The target was a peptide ABC transporter from Corynebacterium, possibly a single domain of it: MALERLTVKLHDGAVFYFNAGAALGDPSSRLDLLRDAVDTDSLFRSPDINGNMRQFLGSEVSNYHLD

The starting binder was an antibody Fv: VH: QVQLQQSGPRLVRPSQTLSLTCAISGDSVSRLGIAWSWIRQSPSRGLEWLGRTILGKRRKDDYAVSVKSRITVNPDTSRNQFTLQLNSVTPEDTALYYCARSDARIPPFGGLFEYWGQGTLVTVSS VL: QSALTQPASVSGSPGQSITISCTGTSSDVGRYFYVSWYQQHPDKAPKVLLYEGKPVSSGVSSRFSGSKSGNTASLTISGLQAEDQADYHCSSDASTRTVVFGGGTKLTVL

Here is the predicted structure of the unmutated complex.
């Protein structure tokens, strides 16, 4: 089980799943982008695990973790 | 209404550091989720985004790969301005330099430059 | 070298429609990139016109429209007017939180 999944929960209850290592085997790059958006109160944008484009403000994120 | 006023030297010698300042009125450099960028323009390369700083709970700086070893963009909350520092310049750094503001809270998050400074033509020459 | 390719120049006559292309170098450009268009008159800073094919404000004439197909975004100017003579730049954000511009297109109105 080499791949990790990034789970993001918003304050409104929405939950999204992203491939943590989808950036060519570097799981920290997508996590780093999410962390930056949360830290700077800016927009996060990424395809989810199904390839659908998702976007939300870092200020909308309630919780995130790797599985 | 947001206005960006640039200042700085127009002639810099090779190997020196290019420093430019962008003073902000009608907004705050510390406004959360706002990106403060430097962009330059030359006949050979057209418009070239150099980098930005975004202040929030933590500061995040993003730099273009071509310059990231030499560039710093610094916010100054006390003077409500931000600066460009580009080290070890060469004649290839001769360009018209702009500061710009974008809103990283809306699409296309930091790629929509609605406010620009007046431009500063910087010549790098002996 | 720009990652977004634009024609160096295009021309048209008053009243015509013209299209300026902006082509990315990667298969992911059309799926993940938002494209913006800027107009720049001589000795002026660029002015943003469109993002993802839509005017950024009510101050942008409805004669400007945009589209995207595959790796190519297009700016269309209908009812061409003399004041449309300017340089036009496309830009896109990359997945690494950087911004790239096209090489620019000089529009001449005959």
């Amino acid at each position: 089980m080499a791949l990790e999944r990034l789970t993001v929960k918003l304050h409104d209850g929405a939950v999204f799943y992203f491939n943590a290592g989808a950036a060519l085997g570097d799981p920290s790059s997508r996590l780093d982008l999410l962390r930056d958006a949360v830290d700077t109160d800016s927009l996060f944008r990424s395809p989810d695990i199904n390839g659908n484009m998702r976007q939300f403000l870092g200020s909308e994120v309630s919780n995130y973790h790797l599985d | 209404q947001v206005q960006l006023q640039q200042s700085g030297p127009r002639l810099v010698r090779p190997s020196q550091t290019l420093s430019l300042t962008c003073a902000i009125s009608g907004d705050s450099v510390s406004r959360l989720g706002i990106a403060w960028s430097w962009i330059r323009q030359s006949p050979s390369r057209g418009l070239e985004w150099l980098g930005r700083t975004i202040l929030g709970k933590r500061r995040k700086d993003d730099y273009a790969v071509s310059v990231k070893s030499r560039i710093t963009v610094n916010p100054d909350t006390s003077r409500n301005q931000f600066t460009l520092q580009l080290n070890s310049v060469t004649p290839e750094d001769t360009a018209l330099y702009y500061c710009a503001r974008s809103d990283a809270r809306i699409p296309p998050f930091g790629g929509l430059f609605e406010y620009w400074g007046q431009g500063t033509l910087v010549t790098v020459s002996s | 070298q720009s990652a977004l390719t634009q024609p160096a120049s295009v021309s048209g006559s008053p009243g015509q429609s013209i299209t300026i292309s902006c082509t990315g170098t990667s298969s992911d450009v059309g799926r993940y990139f938002y494209v913006s268009w800027y107009q720049q008159h001589p000795d002026k800073a660029p002015k943003v016109l469109l993002y993802e094919g839509k005017p950024v404000s009510s101050g942008v004439s409805s004669r400007f429209s945009g589209s995207k197909s595959g790796n190519t975004a297009s700016l269309t100017i209908s009812g061409l007017q003399a004041e449309d003579q300017a340089d036009y730049h496309c830009s896109s954000d990359a997945s690494t939180r950087t911004v790239v511009f096209g090489g620019g297109t000089k529009l001449t109105v005959l």

The site centred on an acidic stretch of target helix and loop (D36, D39, T40 and D41) and the neighbouring strands (L43, R45 and L57). VH K57, VH R58 and VH K60 in CDR-H2 faced the aspartates, CDR-H1 met target T40 and D41, and CDR-H3 lay against the strands. Binder residues are marked VH or VL and numbered sequentially along each chain, while unmarked residues belong to the target. All structures and outcomes here were computed, and none was measured in an experiment. Each step was built on and compared with the best design up to then, called the template.

Step 1 changed S to T at VL position 95, and with it the binder was expected to bind more tightly. The serine, in CDR-L3, had made no lasting contact, whereas threonine rested against target D26 and P27. Next door, VL T96 gained a hydrogen bond to D26 and contact with L33. Elsewhere, VH F109 moved from L43 and R45 to S42, and VH R58 lost its backbone hydrogen bond with D39. The added methyl group probably helped seat CDR-L3 on the target loop. This design became the template.

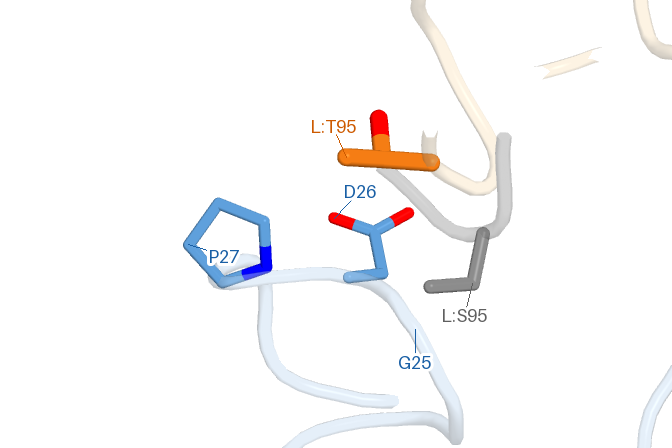
S to T at VL position 95 beside target G25, D26 and P27, with the old side chain gray, the new one orange and target residues blue. In every panel, a dashed line is a polar contact in that particular model; the text counts only contacts that most of the models share.

Step 2 changed R to G at VH position 58, giving a predicted interface far worse than the template's. The arginine had lain against D39 and formed salt bridges with D36 and D39, despite the like charge of target R35 nearby. The variant could not be placed reliably on the target. Glycine removed the whole side chain and may also have loosened CDR-H2.

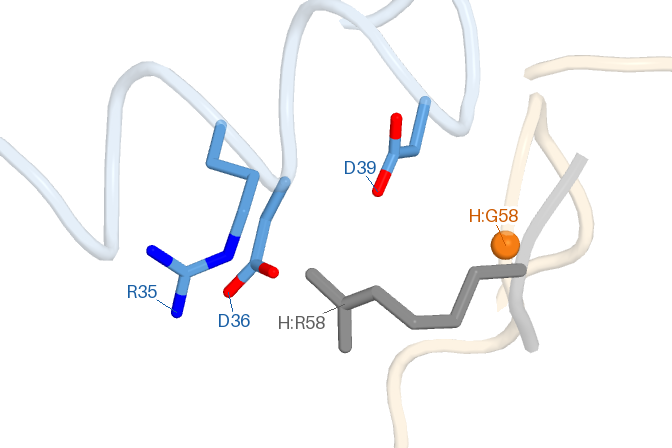
R to G at VH position 58, with target R35, D36 and D39.

In step 3, once R to Y was made at VH position 105, the modelled interaction was severely undermined. This CDR-H3 arginine had leaned on target L57, and with tyrosine no dependable binding geometry emerged. A rigid ring may have fitted poorly where a flexible chain had lain.

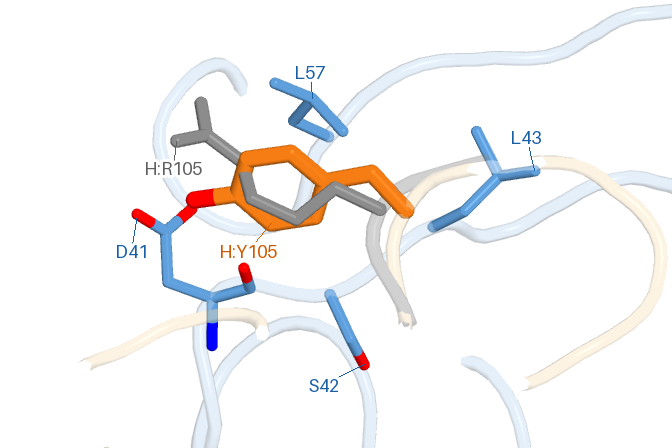
R to Y at VH position 105, with target D41, S42, L43 and L57.

Step 4 paired R to E at VH position 58 with F to I at VL position 33, and much weaker binding was computed. The arrangement of the complex became uncertain. Glutamate would have put a negative charge beside D36 and D39, a plausible source of repulsion. VL F33, in CDR-L1, had made no regular target contact, but its share in the loss could not be separated.

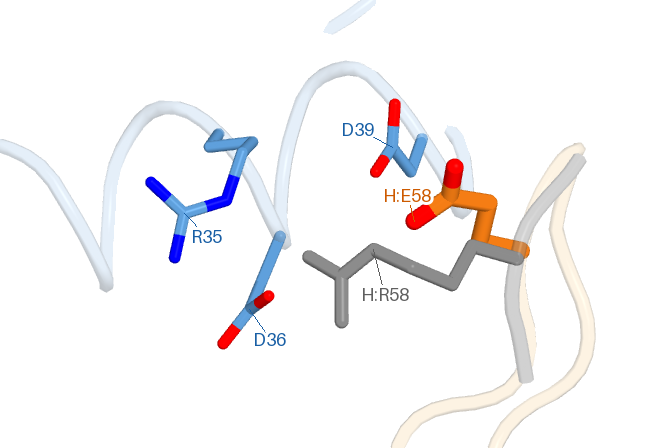
R to E at VH position 58, with target R35, D36 and D39.

Step 5, K to R at VH position 60, was predicted to make the binder more potent at binding than the template. Both residues lay against D36 and formed a salt bridge with it. The new contacts appeared elsewhere, as VL R97 touched and hydrogen-bonded to target S28. Arginine's broader charged group may have held D36 in a geometry that also suited CDR-L3. The mutation was carried forward.

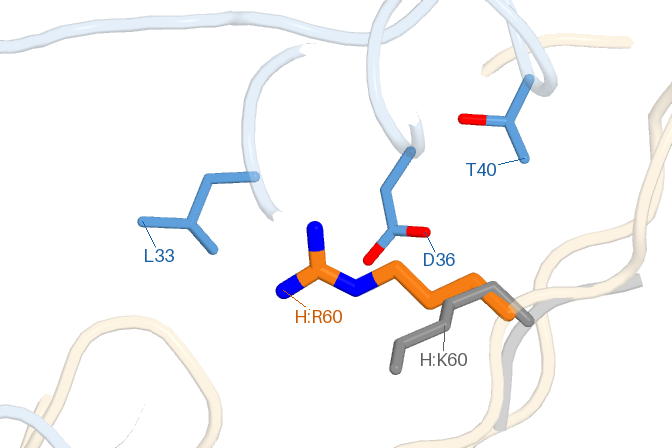
K to R at VH position 60, with target L33, D36 and T40.

The step 6 variant, R to K at VH position 58, was dropped, as it was predicted to bind far worse. In this template the arginine still lay against D39 near R35, though its salt bridges no longer appeared. Lysine kept the charge yet yielded no trustworthy placement, suggesting that arginine's reach or flat guanidinium group mattered beyond charge alone.

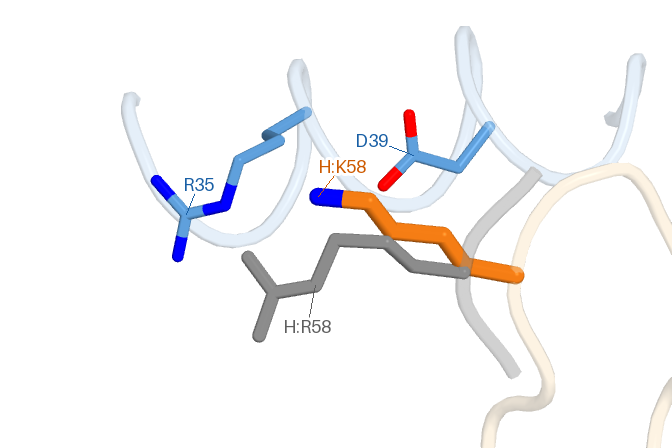
R to K at VH position 58, with target R35 and D39.

Step 7 combined A to T at VH position 104 with R to L at VL position 97, and with both the binder was expected to bind far less tightly. VH A104 had shared a backbone hydrogen bond with L43. VL R97 had touched S28 and L33, hydrogen-bonded to S28 and formed a salt bridge with D36. The variant had no well-defined binding mode. Leucine could not supply those polar side-chain interactions, and threonine may have crowded the backbone pairing, but neither mutation was tested alone.

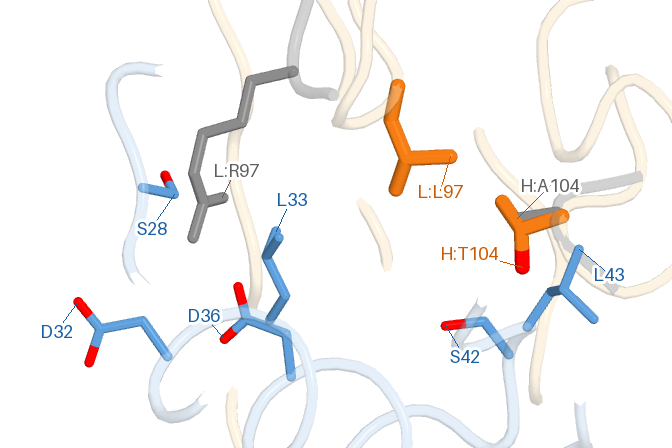
R to L at VL position 97 and A to T at VH position 104, with target S28, L33, D36 and L43.

Step 8 made V to I at VH position 29 and T to S at VL position 96, giving a predicted interface better than the template's. VH position 29, in CDR-H1, had no persistent target contact before or after. VL S96 kept the backbone and side-chain hydrogen bonds to D26 and the contact with L33, but no longer pressed against D26. The contacts did not explain the gain, and neither mutation could be credited alone. Both entered the template.

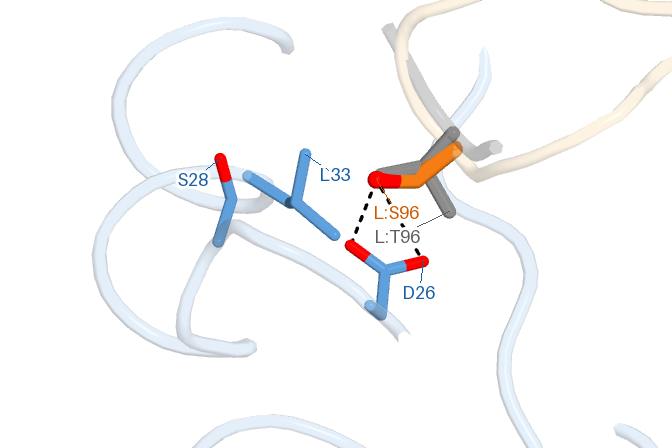
T to S at VL position 96, with target D26, S28 and L33.

In step 9, once T to I was made at VL position 95, the modelled interaction was greatly weakened. Threonine had sat against P27, and the isoleucine variant could not be positioned with confidence. Isoleucine kept the branching but replaced the hydroxyl with a larger nonpolar group, so either size or lost polarity could have been responsible.

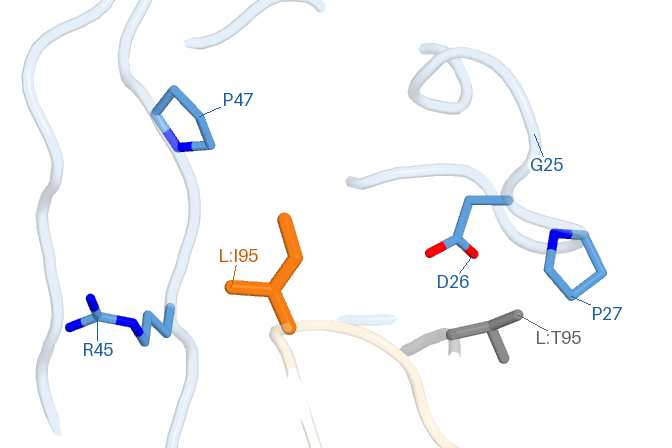
T to I at VL position 95, with target G25, D26, P27, R45 and P47.

For step 10, T to L at VL position 95, much weaker binding was computed. No reliable complex showed whether the P27 contact survived. Since leucine branches differently from isoleucine and fared similarly, the position seemed intolerant of larger hydrophobic side chains.

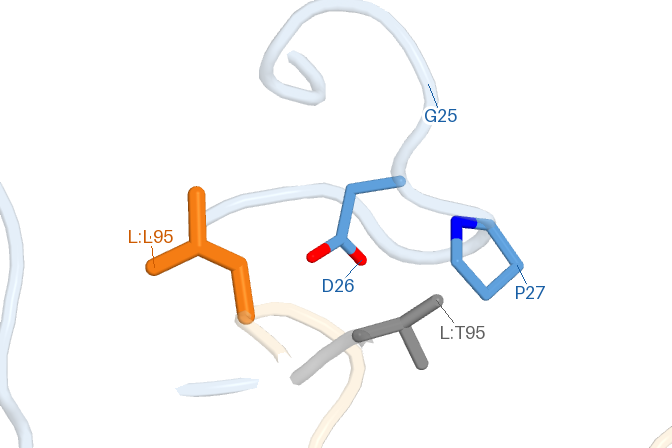
T to L at VL position 95, with target G25, D26 and P27.

Step 11, R to W at VH position 105, was predicted to leave the binder far less potent at binding. Arginine had rested on L57, while the tryptophan variant found no convincing orientation. As with tyrosine, aromatic surface appeared to be a poor substitute, even beside a leucine.

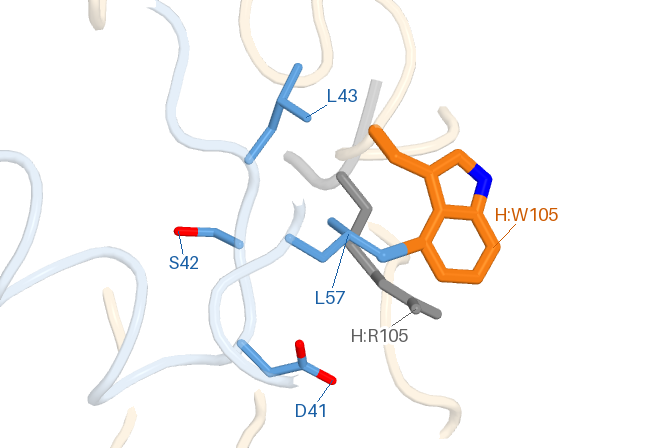
R to W at VH position 105, with target D41, S42, L43 and L57.

The step 12 variant, G to Y at VH position 33, was dropped for far worse predicted binding. This CDR-H1 glycine had formed a backbone hydrogen bond with T40, and with tyrosine the binder's placement was unresolved. Such a close approach of two backbones probably left no room for a ring.

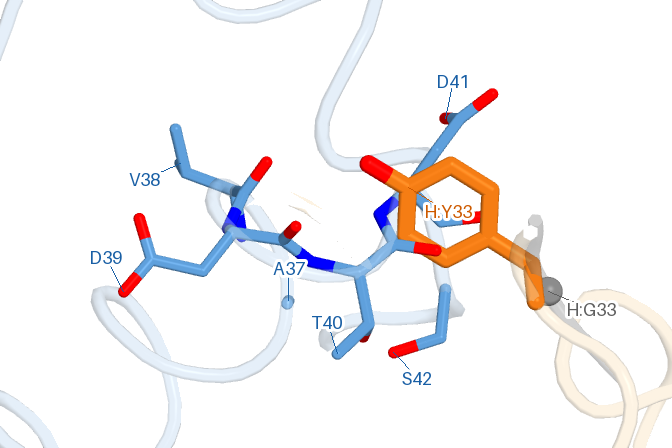
G to Y at VH position 33, with target A37 through S42.

With G to A at VH position 33, in step 13, the binder was expected to bind much less tightly. The hydrogen bond with T40 survived and VL R97 gained contact with L33, so the contacts did not account for the loss. Taken with tyrosine, this suggested that the position needed glycine's minimal size or backbone freedom.

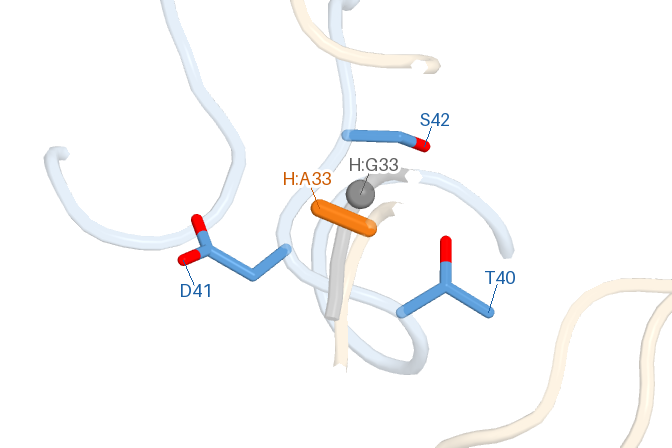
G to A at VH position 33, with target T40, D41 and S42.

Step 14 changed L to S at VH position 32, and the predicted interface was worse than the template's. Leucine had lain against D41, whereas serine only grazed T40 and D41. VH R58 regained its backbone hydrogen bond with D39 and VH F109 its contact with L43, but these apparently did not make up for the lost CDR-H1 packing.

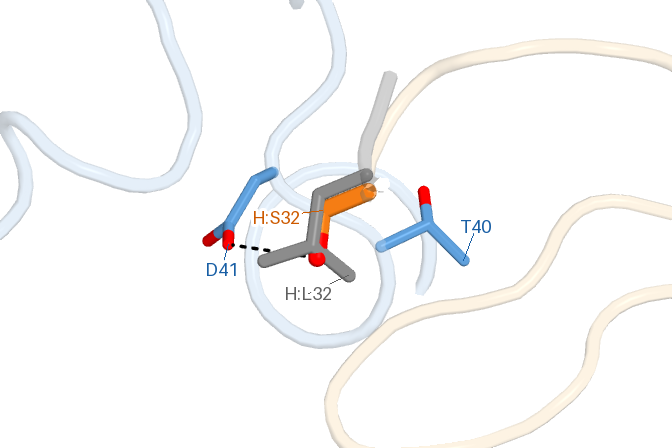
L to S at VH position 32, with target T40 and D41.

In step 15, once K to Y was made at VH position 57, the modelled interaction was badly undermined. Tyrosine kept both the backbone hydrogen bond and the packing with D39, and VL R97 gained contact with L33. The contacts thus offered no explanation, though losing a positive charge near the acidic stretch was a plausible cause.

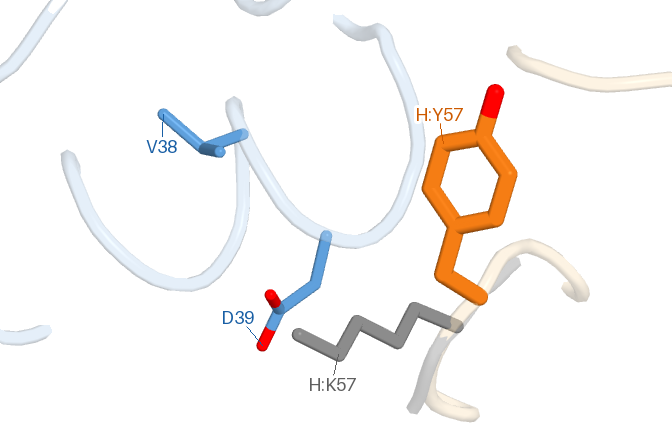
K to Y at VH position 57, with target V38 and D39.

For step 16, R to L at VH position 105, far weaker binding was computed. Leucine might have seemed a natural replacement against L57, but no credible bound arrangement resulted. Like tyrosine and tryptophan, it lacked arginine's long flexible chain and positive charge, either of which may have mattered.

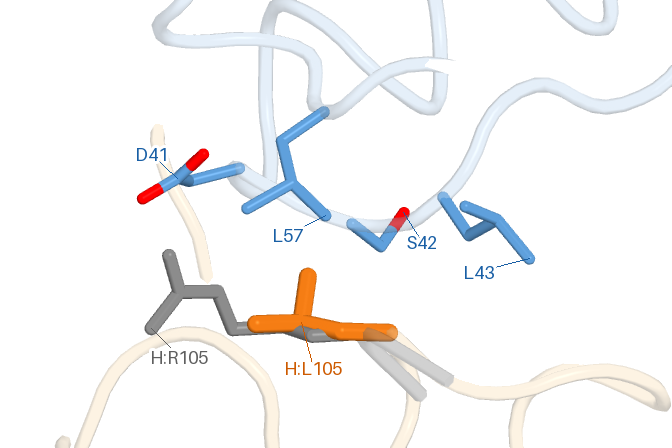
R to L at VH position 105, with target D41, S42, L43 and L57.

The best design was the template from step 8. It carried V to I at VH position 29, K to R at VH position 60, S to T at VL position 95 and T to S at VL position 96. Its interface was modelled with confidence, and it was predicted to bind far better than the starting binder.

Its sequence was: VH: QVQLQQSGPRLVRPSQTLSLTCAISGDSISRLGIAWSWIRQSPSRGLEWLGRTILGKRRRDDYAVSVKSRITVNPDTSRNQFTLQLNSVTPEDTALYYCARSDARIPPFGGLFEYWGQGTLVTVSS VL: QSALTQPASVSGSPGQSITISCTGTSSDVGRYFYVSWYQQHPDKAPKVLLYEGKPVSSGVSSRFSGSKSGNTASLTISGLQAEDQADYHCSSDATSRTVVFGGGTKLTVL

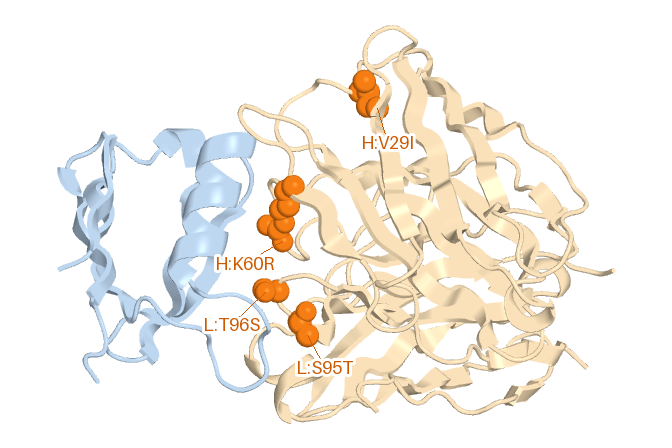
The whole final complex, with the target pale blue, the binder pale orange and the side chains that differ from the start as orange spheres.

For this target, the predictions favored a basic CDR-H2 facing D36 and D39, with lysine at VH position 57 and arginine in preference to lysine at VH positions 58 and 60. Backbone hydrogen bonds tied VH G33 to T40 and VH A104 to L43, flanked by VH L32 on D41 and VH R105 on L57. In CDR-L3 they favored small hydroxyl-bearing residues, VL T95 against P27 and VL S96 bonded to D26, followed by VL R97 reaching S28 and D36. The evidence for VH A104, VL S96 and VL R97 came only from paired mutations. The predictions argued against adding a side chain at VH position 33, shrinking VH L32 to serine, placing larger hydrophobic residues at VL position 95, and trading the interface's basic residues for aromatic or aliphatic ones, even where their only visible side-chain role was packing.